# Tuning a nanobody against a bacterial RmlD-like protein

How does a binder cover oily side chains while satisfying the polar groups scattered among them? Burying hydrocarbon releases water, but burying a polar group without a partner costs energy. That is the problem at this site, a patch of helix, strand and loop on a bacterial RmlD-like substrate-binding domain-containing protein.

Target sequence: MPLDNIPSPSNIIDKLVTYEKIIDVENSLTVIEDMIAVFHKLMEQKATGIFHVTNPGTIRHKEIIEMYQKIVDSSITKEWISNDELVKQGLAVKGRSNNCLQSNNLEKVGIKMRPVKEAVRDTLVKYAKLKENM

Starting nanobody: QVQLVESGGRLVQTGGSLRLSCAASGDTFRIEIVGWFRQAPGKEREFVAAILWNKPAKYYADSVAGRFTISRDNAKNTVALQMNSLKPEDTAIYYCAALVEESRGNFALYWGQGTQVTVSS

Predicted starting complex, target first:
């Protein structure tokens, strides 16, 4: 799921900030700036085939919001719902897995993406600057 | 599967303008990003511009920022590159490329055959 430095309704940052109640899940994600960098490198190498393009590691939605509060707007508040609580309430199916994939196939072609938490933090800094100028 | 066909490359004079087009066909709903790259003789292929297929974000190399504009027409499945204030240094074969999501997190890279742009002094 892409995460972008540009504020918009389709950006996961804006979705998380808008919703009053959010499921706190741990996921792999792709920062848009880093996807573009991978695109650039794959083309320079004349690469072919299928590539797993995600920032290495995982990040929780709660961690993204905590970074947002520190970097962008400390006044927001959220109600967090665990996945286990949703299963208990019958709102989700037991055994639903988080989408946590390791991103190691790019390294085999000499391309390394920065860790997801570092990438999200940098993206939020840029997001904050763009939001200020809007 | 996605196919890309570039068009619009030709000879122009320094200071002139040119519009390149990239037509996409096939499974175009899975395209995430389309970009333009260029390669001059004896040089490495370099990034020029990119646009997200279904989002407003656009990106440009520093060497073309302010002179080139990337745009898309989703009804026609085309991406265009408007090139203004052309310089001899812009002479290159211009390639259209797309990153297409085949399954979550797994992307395939497709490219076109290229179109020649020549800027004379």
């Amino acid at each position: 799921m892409p995460l972008d430095n540009i504020p918009s309704p389709s950006n996961i940052i804006d979705k998380l900030v808008t919703y009053e109640k959010i499921i706190d899940v741990e996921n792999s994600l792709t920062v848009i700036e880093d996807m573009i960098a991978v695109f650039h490198k794959l083309m320079e190498q004349k690469a072919t085939g299928i590539f797993h393009v995600t920032n290495p590691g995982t990040i929780r939605h709660k961690e993204i919001i905590e970074m947002y509060q520190k970097i962008v707007d400390s006044s927001i508040t959220k109600e967090w719902i665990s996945n286990d609580e949703l299963v208990k309430q019958g709102l989700a199916v037991k055994g639903r897995s988080n989408n946590c994939l390791q991103s190691n196939n790019l390294e085999k072609v000499g391309i390394k993406m920065r860790p997801v938490k570092e990438a999200v933090r940098d993206t939020l800094v840029k997001y904050a600057k763009l939001k200020e100028n809007m | 599967q996605v196919q890309l066909v570039e068009s619009g490359g030709r000879l122009v004079q320094t200071g002139g303008s040119l519009r390149l087009s990239c037509a996409a066909s096939g499974d175009t709903f899975r395209i995430e990003i389309v970009g333009w790259f260029r390669q001059a003789p004896g040089k490495e292929r370099e990034f020029v511009a990119a646009i997200l297929w279904n989002k407003p974000a656009k990106y440009y190399a520093d060497s073309v920022a302010g002179r080139f504009t990337i745009s898309r027409d989703n009804a026609k499945n085309t991406v265009a590159l408007q090139m203004n204030s052309l310089k001899p240094e812009d002479t290159a074969i211009y390639y259209c490329a797309a990153l297409v999501e085949e399954s979550r997190g797994n992307f395939a890279l497709y490219w076109g055959q290229g179109t020649q742009v020549t800027v004379s002094s």

The structures and binding effects described here are computed, not measured. Numbering runs sequentially along each chain, without an antibody scheme. Each mutant is built from and compared with the best design so far, the incumbent, and swaps always refer to the nanobody.

## p.Ile33Glu + p.Leu99Phe

What happens with an acid in CDR1 and an aromatic ring in CDR3? Predicted binding is about the same, so the starting design stays. Glu33 keeps isoleucine's packing on target Ile36 and Phe39 and adds a hydrogen bond to His40, while Phe99 extends its reach to target Leu42. Lost contacts at binder Glu32, Phe37 and Leu52 may offset these additions.

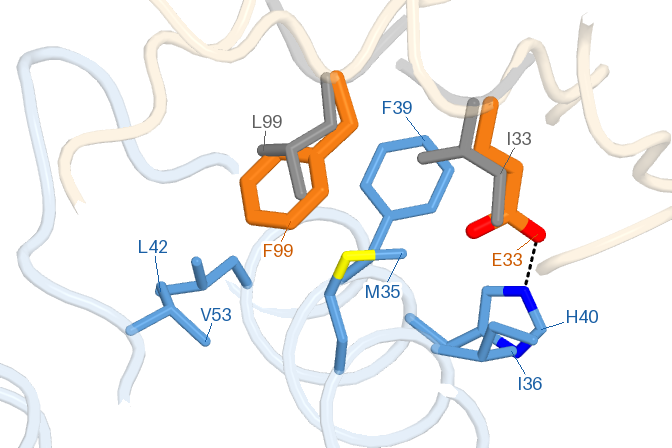
The p.Ile33Glu + p.Leu99Phe swaps near target Ile36, Phe39, His40 and Leu42, with old side chains gray, new ones orange and target residues blue. Here and below, any dashes link polar atoms that lie close in one sampled model; some don't hold up in repeat predictions, and the text doesn't count them.

## p.Glu32Asp + p.Phe107Tyr

Do a shorter CDR1 acid and an added CDR3 hydroxyl matter? The mutant ranks level with the incumbent and is set aside. Asp32 largely loses glutamate's contact with target Met35. Tyr107, like phenylalanine, rests on target Met35 and Val53 and bonds backbone to backbone with Phe51, suggesting room for the hydroxyl.

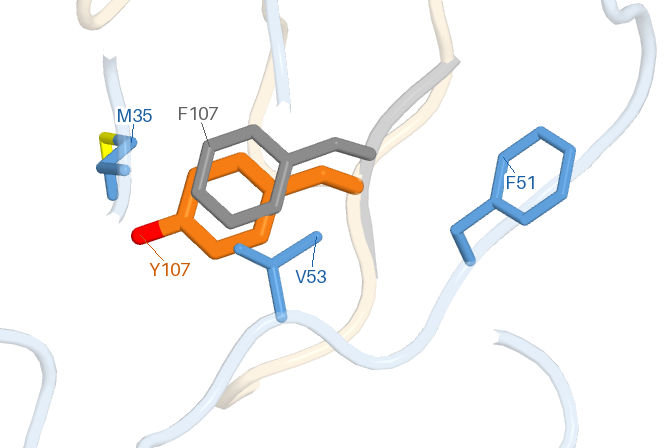
The p.Phe107Tyr swap beside target Met35, Phe51 and Val53.

## p.Gly35Trp + p.Phe107Val

Can bulk be added in CDR1 and removed from CDR3? The result is a large predicted loss. Gly35 had only grazed target Phe39, while Phe107 covered target Met35 and Val53. The mutant cannot be placed reliably, so crowding by tryptophan and a gap left by valine are both conjectures.

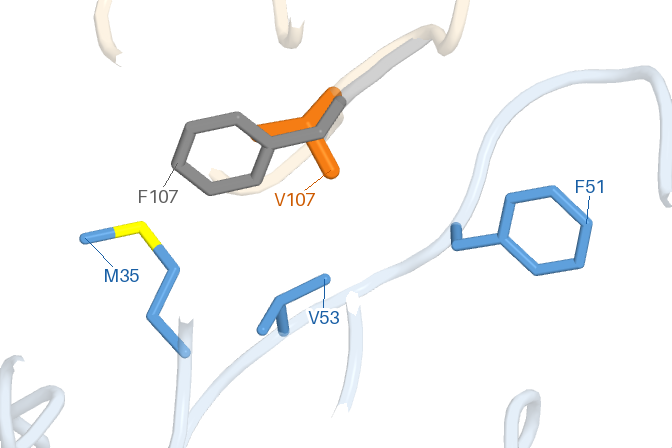
The p.Phe107Val swap, overlaid on the earlier design's pose, with target Met35, Phe51 and Val53.

## p.Ile33Asn + p.Arg104Lys

How does a CDR1 amide fare alongside an exchange of CDR3 bases? This mutant ranks lower, and its position on the target is uncertain. Ile33 lay on target Ile36 and Phe39, whereas Arg104 made only glancing contacts. Polarity alone is a poor explanation, since Glu33 was tolerated; asparagine's shorter reach might matter.

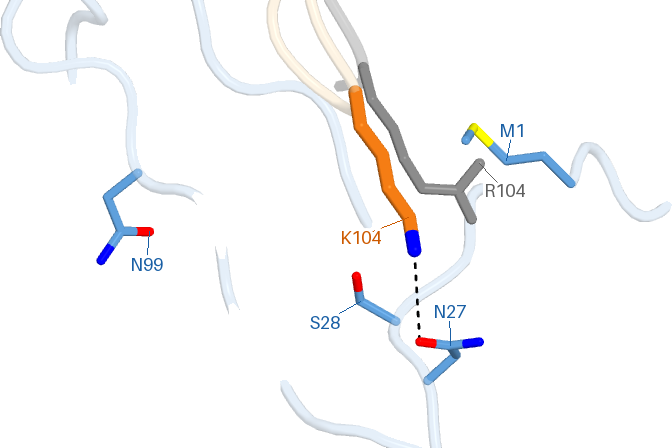
The p.Arg104Lys swap near target Met1, Asn27, Ser28 and Asn99.

## p.Gly105Phe + p.Asn106Leu

What if adjacent CDR3 residues both turn hydrophobic? Predicted binding is stronger, and this mutant becomes the incumbent. Phe105 covers target Ser28, Leu29, Thr54 and Leu101, which glycine could not, and keeps the backbone bond to Val53. Leu106 packs on target Ile50 and His52, although both positions give up hydrogen bonds to that histidine.

Elsewhere, binder Leu109 gains a backbone bond to target Gly49, and binder Lys55 a salt bridge to target Asp4. The added burial plausibly outweighs the lost bonds, though neither swap can take sole credit.

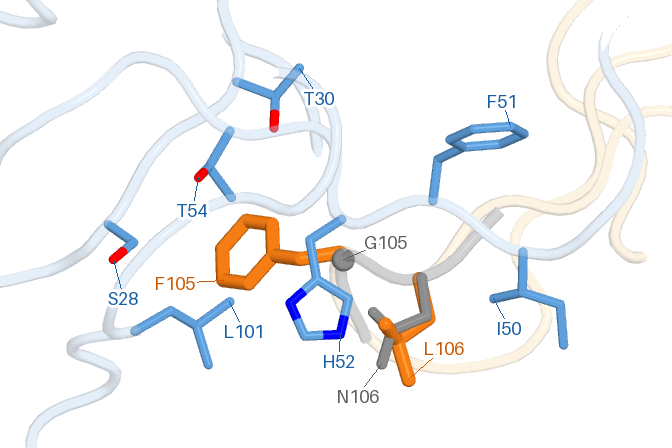
The p.Gly105Phe + p.Asn106Leu swaps among target Ser28, Ile50, His52, Thr54 and Leu101.

## p.Tyr59Ile + p.Leu99Met

Is anything altered by a branched side chain in CDR2 and a flexible one in CDR3? The pair brings a predicted gain and is carried forward. Their partners are unchanged: target Ile36 for Ile59, and target Met35 and Phe39 for Met99. Binder Leu109 shifts from target Phe39 toward Thr48 and Phe51. A subtly better fit is possible, but the contacts do not settle the cause.

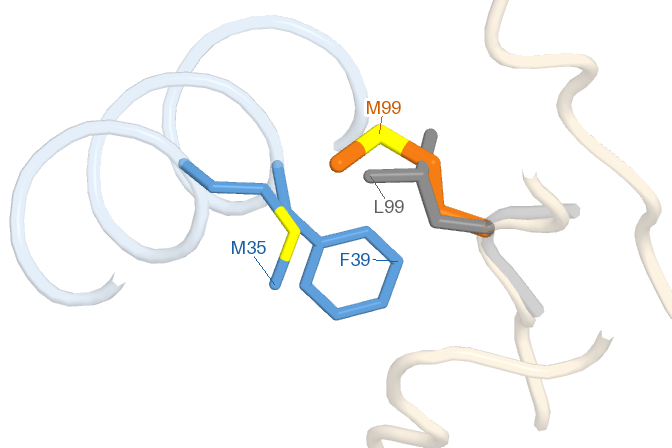
The p.Leu99Met swap beside target Met35 and Phe39.

## p.Ala108Glu + p.Leu109Tyr

Will late CDR3 take an acid and a phenol? Predicted binding is much weaker. Glu108 reaches target Ile50, which alanine only brushed. Tyr109 picks up target Phe39 but loses leucine's contacts with Ala47 and Thr48 and its backbone bond to Gly49. Fitting a hydroxyl among oily side chains may displace the loop.

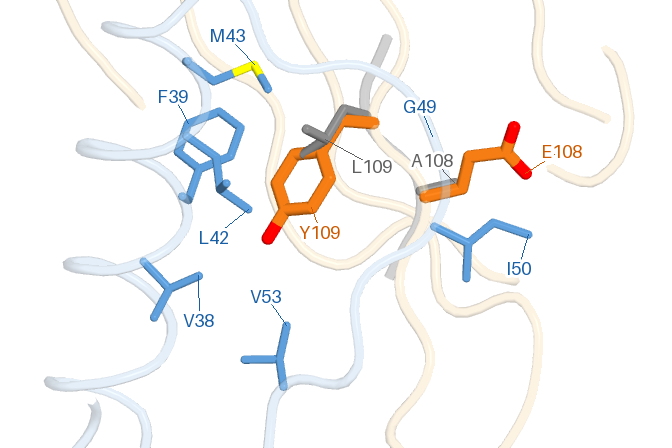
The p.Leu109Tyr + p.Ala108Glu swaps near target Phe39, Leu42, Met43, Gly49 and Ile50.

## p.Phe105Tyr + p.Phe107Trp

What comes of enlarging these CDR3 rings? The mutant ranks far lower. Tyr105 hydrogen-bonds to the backbone of target Ser28 and touches Leu101, but leaves Leu29. Trp107 keeps phenylalanine's partners and adds target Pro2. The contacts offer no clear reason for so large a drop.

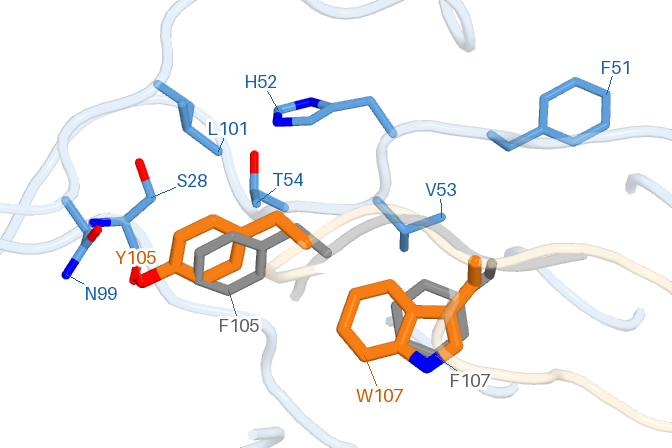
The p.Phe105Tyr + p.Phe107Trp swaps near target Ser28, Phe51, Val53, Thr54 and Leu101.

## p.Leu52Asp + p.Phe107Thr

Can small polar residues replace hydrophobic ones in CDR2 and CDR3? The mutant is predicted to bind far worse, with no dependable arrangement on the target. Leu52 had covered target Ile32 and Ile36, and Phe107 target Met35 and Val53. Aspartate and threonine probably suit these oily surfaces poorly.

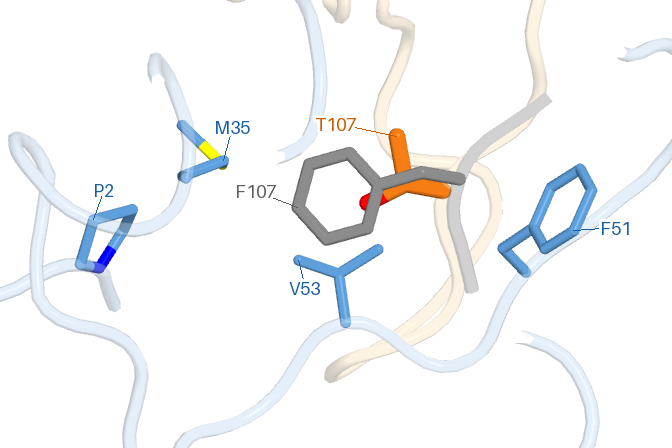
The p.Phe107Thr swap with target Pro2, Met35, Phe51 and Val53.

## p.Phe105Tyr + p.Leu106Asp

How do neighboring hydrogen-bonding groups perform in CDR3? They yield a predicted loss. Tyr105 again bonds to target Ser28 and lets go of Leu29. Asp106 bonds to target His52 and keeps Ile50, but drops leucine's contact with Gln102. The new bonds may not repay the cost of stripping water from these groups.

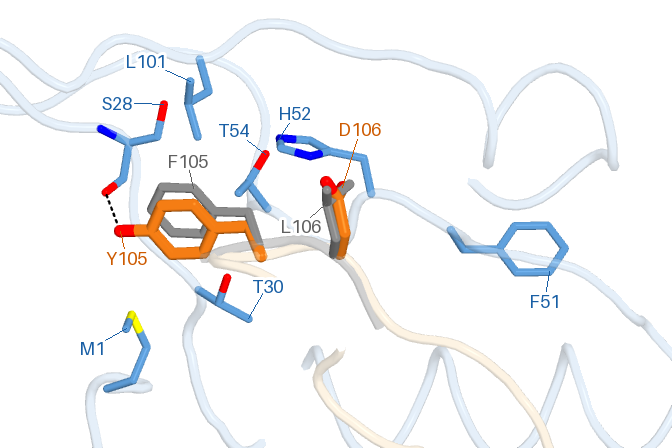
The p.Phe105Tyr + p.Leu106Asp swaps near target Ser28, His52 and Thr54.

## p.Gly35Val + p.Phe107Val

What does valine do at both this CDR1 and this CDR3 position? The design ranks far lower, and no trustworthy complex emerges. Every mutant lacking a ring at 107 has dropped sharply, suggesting that target Met35 and Val53 need broad cover. Filling binder position 35 could also be responsible.

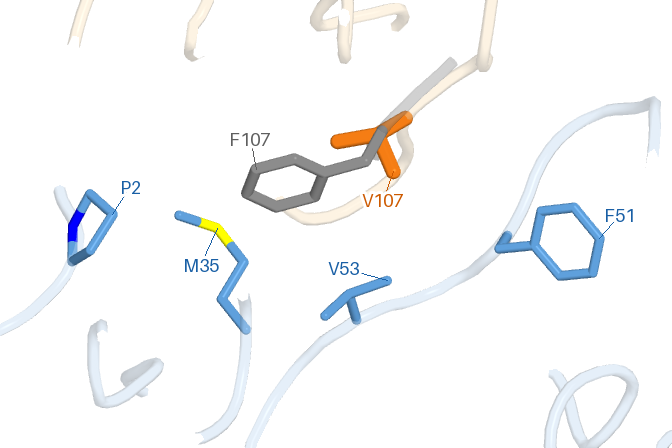
The p.Phe107Val swap with target Pro2, Met35, Phe51 and Val53.

## p.Gly35Met + p.Ala98Leu

Is there room to grow these small CDR1 and CDR3 residues? Predicted binding is far weaker. Met35 of the binder packs on target Phe39, but Leu98 finds no lasting partner, and binder Arg45 and Leu52 lose target Lys46 and Ile36, respectively. Phe107 is intact here, strengthening the suspicion that Gly35 leaves necessary space.

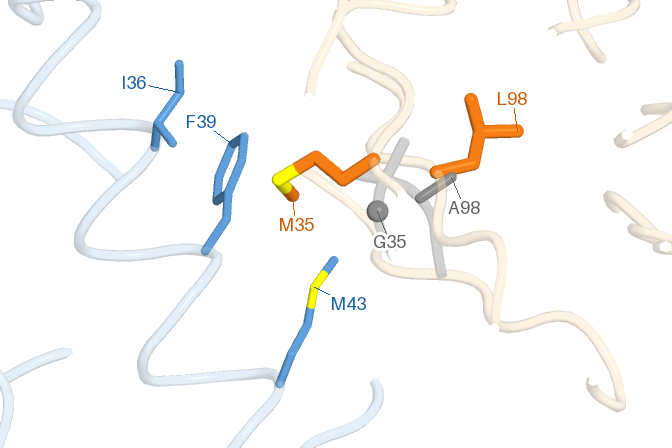
The p.Gly35Met + p.Ala98Leu swaps near target Ile36, Phe39 and Met43.

## p.Glu32Asn + p.Met99Leu

What follows when a CDR1 acid becomes an amide and leucine returns to CDR3? The mutant is predicted to bind worse. Asn32 loses glutamate's packing on target Pro2 and Met35, and Leu99 keeps only target Phe39. Thinner cover over target Met35 may contribute, although shortening residue 32 was tolerated earlier.

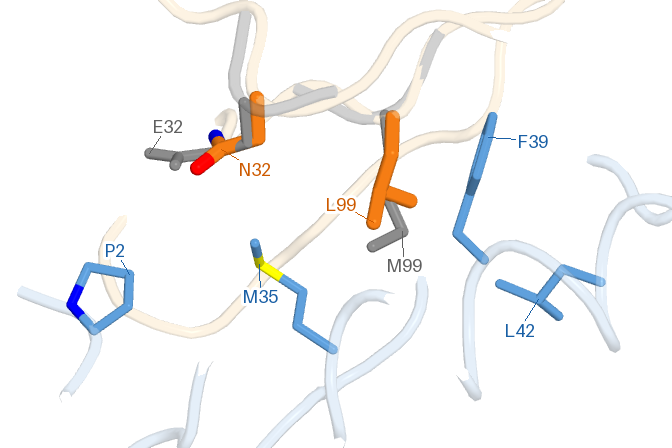
The p.Met99Leu + p.Glu32Asn swaps near target Pro2, Met35 and Phe39.

## p.Phe105Trp + p.Ala108Gly

How does CDR3 respond to a larger ring and a missing methyl? It is a predicted loss. Trp105 keeps target Ser28 and Thr54 but, like tyrosine, misses Leu29. Gly108 hardly meets the target, much like alanine, though it could loosen the loop.

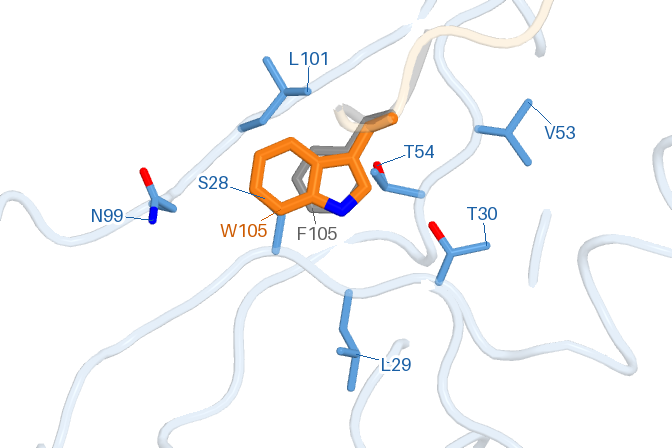
The p.Phe105Trp swap among target Ser28, Leu29, Thr54 and Leu101.

## p.Ile33Val + p.Phe105Leu

Can smaller hydrophobic residues serve in CDR1 and CDR3? This mutant ranks much lower. Val33 no longer reaches target Ile36, and Leu105 holds target Ser28 and Leu29 but loses Thr54. Oiliness without sufficient reach seems inadequate, though the blame cannot be divided.

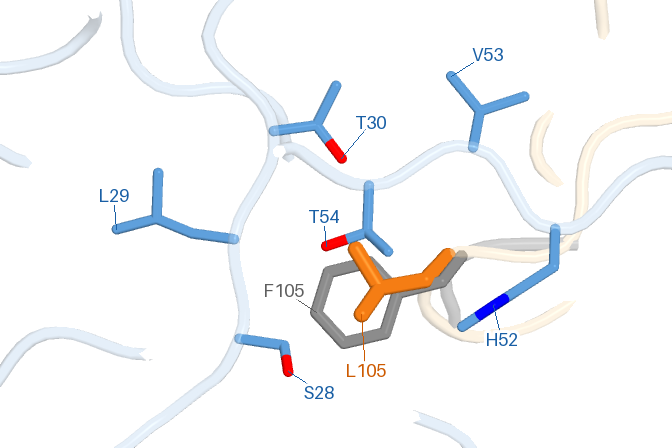
The p.Phe105Leu swap among target Ser28, Leu29 and Thr54.

## p.Lys55Ala + p.Phe105Gly

What is the effect of trimming a CDR2 lysine and restoring the CDR3 glycine? Predicted binding weakens. Ala55 forfeits lysine's contacts with target Asp4 and Ile32. Gly105 retains the backbone bond to target Val53 but uncovers Ser28, Leu29 and Thr54, so lost packing at either position could explain the drop.

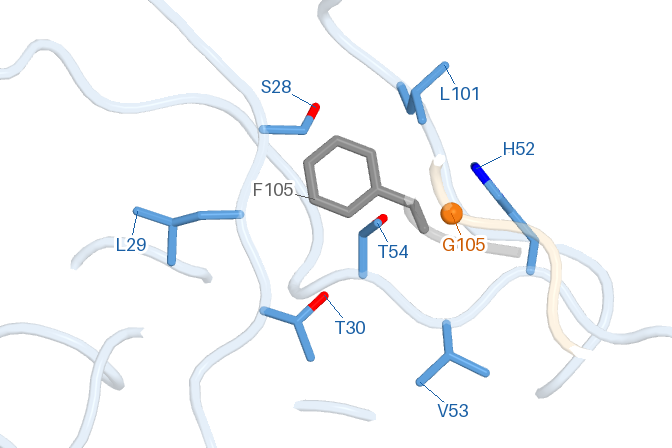
The p.Phe105Gly swap with target Ser28, Leu29, Val53 and Thr54.

## p.Leu106Asp + p.Ala108Glu

Where does a pair of acids leave CDR3? Its rank is essentially unchanged, and the incumbent stays. Asp106 trades packing on target His52 for a hydrogen bond, and both acids lie against target Ile50. These positions apparently tolerate charge, which points to Tyr105 and Tyr109 as the likelier liabilities when each accompanied one of these acids.

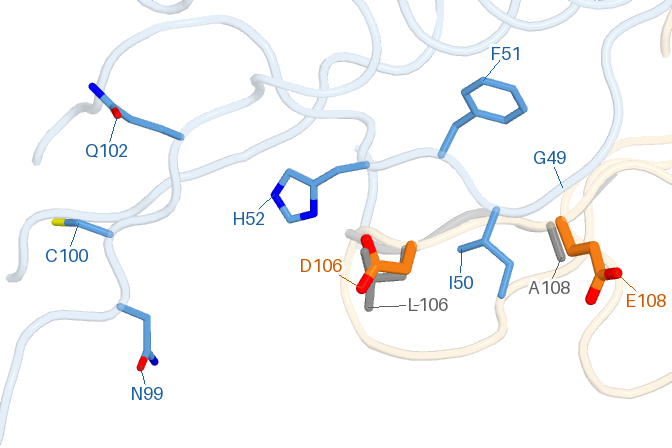
The p.Leu106Asp + p.Ala108Glu swaps near target Gly49, Ile50, His52 and Gln102.

## p.Ala98Arg + p.Leu109Phe

What about a base and a phenyl ring at opposite ends of CDR3? The mutant is predicted to bind better and becomes the incumbent. Arg98, like alanine, only skims target Phe39. Phe109 gives up target Thr48 but adds Phe39 to leucine's contacts with Leu42, Met43, Ala47 and Phe51. Unlike tyrosine, it preserves the backbone bond to target Gly49.

Binder Ile31 also replaces Glu32 against target Pro2 and Met35. The ring is the more evident source of the gain, but arginine's role is not separated out.

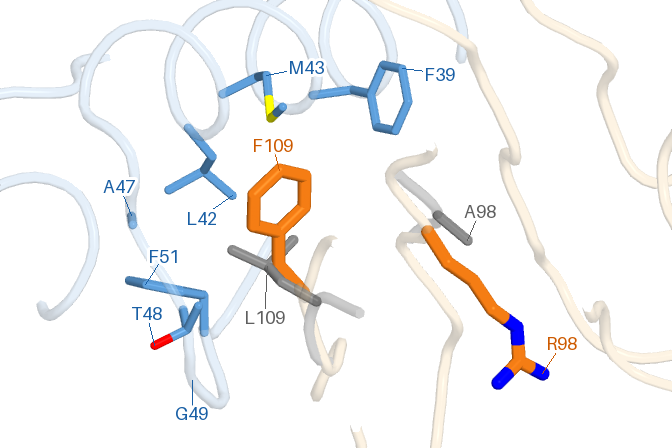
The p.Leu109Phe + p.Ala98Arg swaps near target Phe39, Leu42, Met43, Gly49 and Phe51.

## What the predictions favor

The best design carries p.Tyr59Ile + p.Ala98Arg + p.Leu99Met + p.Gly105Phe + p.Asn106Leu + p.Leu109Phe. It ranks far higher than the start, with a confidently modelled interface.

Final sequence: QVQLVESGGRLVQTGGSLRLSCAASGDTFRIEIVGWFRQAPGKEREFVAAILWNKPAKIYADSVAGRFTISRDNAKNTVALQMNSLKPEDTAIYYCARMVEESRFLFAFYWGQGTQVTVSS

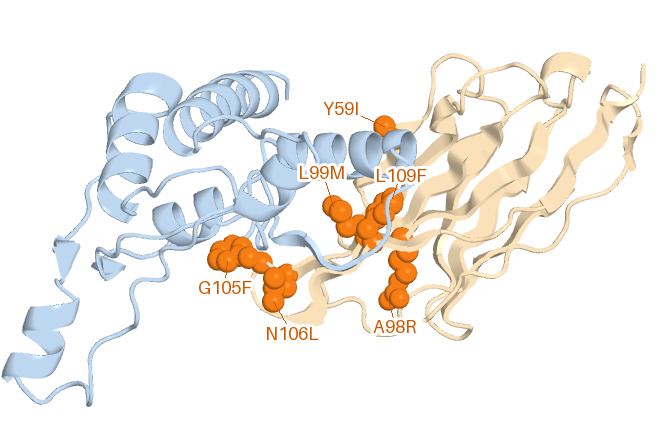
The whole final complex, with the target pale blue, the binder pale orange and side chains that differ from the start as orange spheres.

The predictions favor a CDR3 whose backbone bonds to target Gly49, Phe51 and Val53 while its rings cover the surfaces alongside. Binder Phe105 spans target Ser28, Leu29 and Thr54; Phe107, possibly interchangeable with tyrosine, covers target Met35 and Val53; and Phe109 nestles among target Phe39, Leu42 and Met43. Binder positions 106 and 108 are more forgiving.

The target helix from Ile32 to Met43 suits hydrophobic partners with enough reach, supplied by binder Ile33, Leu52, Ile59 and Met99 and framework Phe37 and Phe47.

Because swaps came in pairs, the cautions are inferences. The models argue against filling binder position 35, shortening 33, placing an acid at 52, shrinking 107, replacing Phe105 or putting tyrosine at 109. At this site they favor well-fitted hydrophobic cover with intact backbone pairing over extra bulk or added side-chain hydrogen bonds.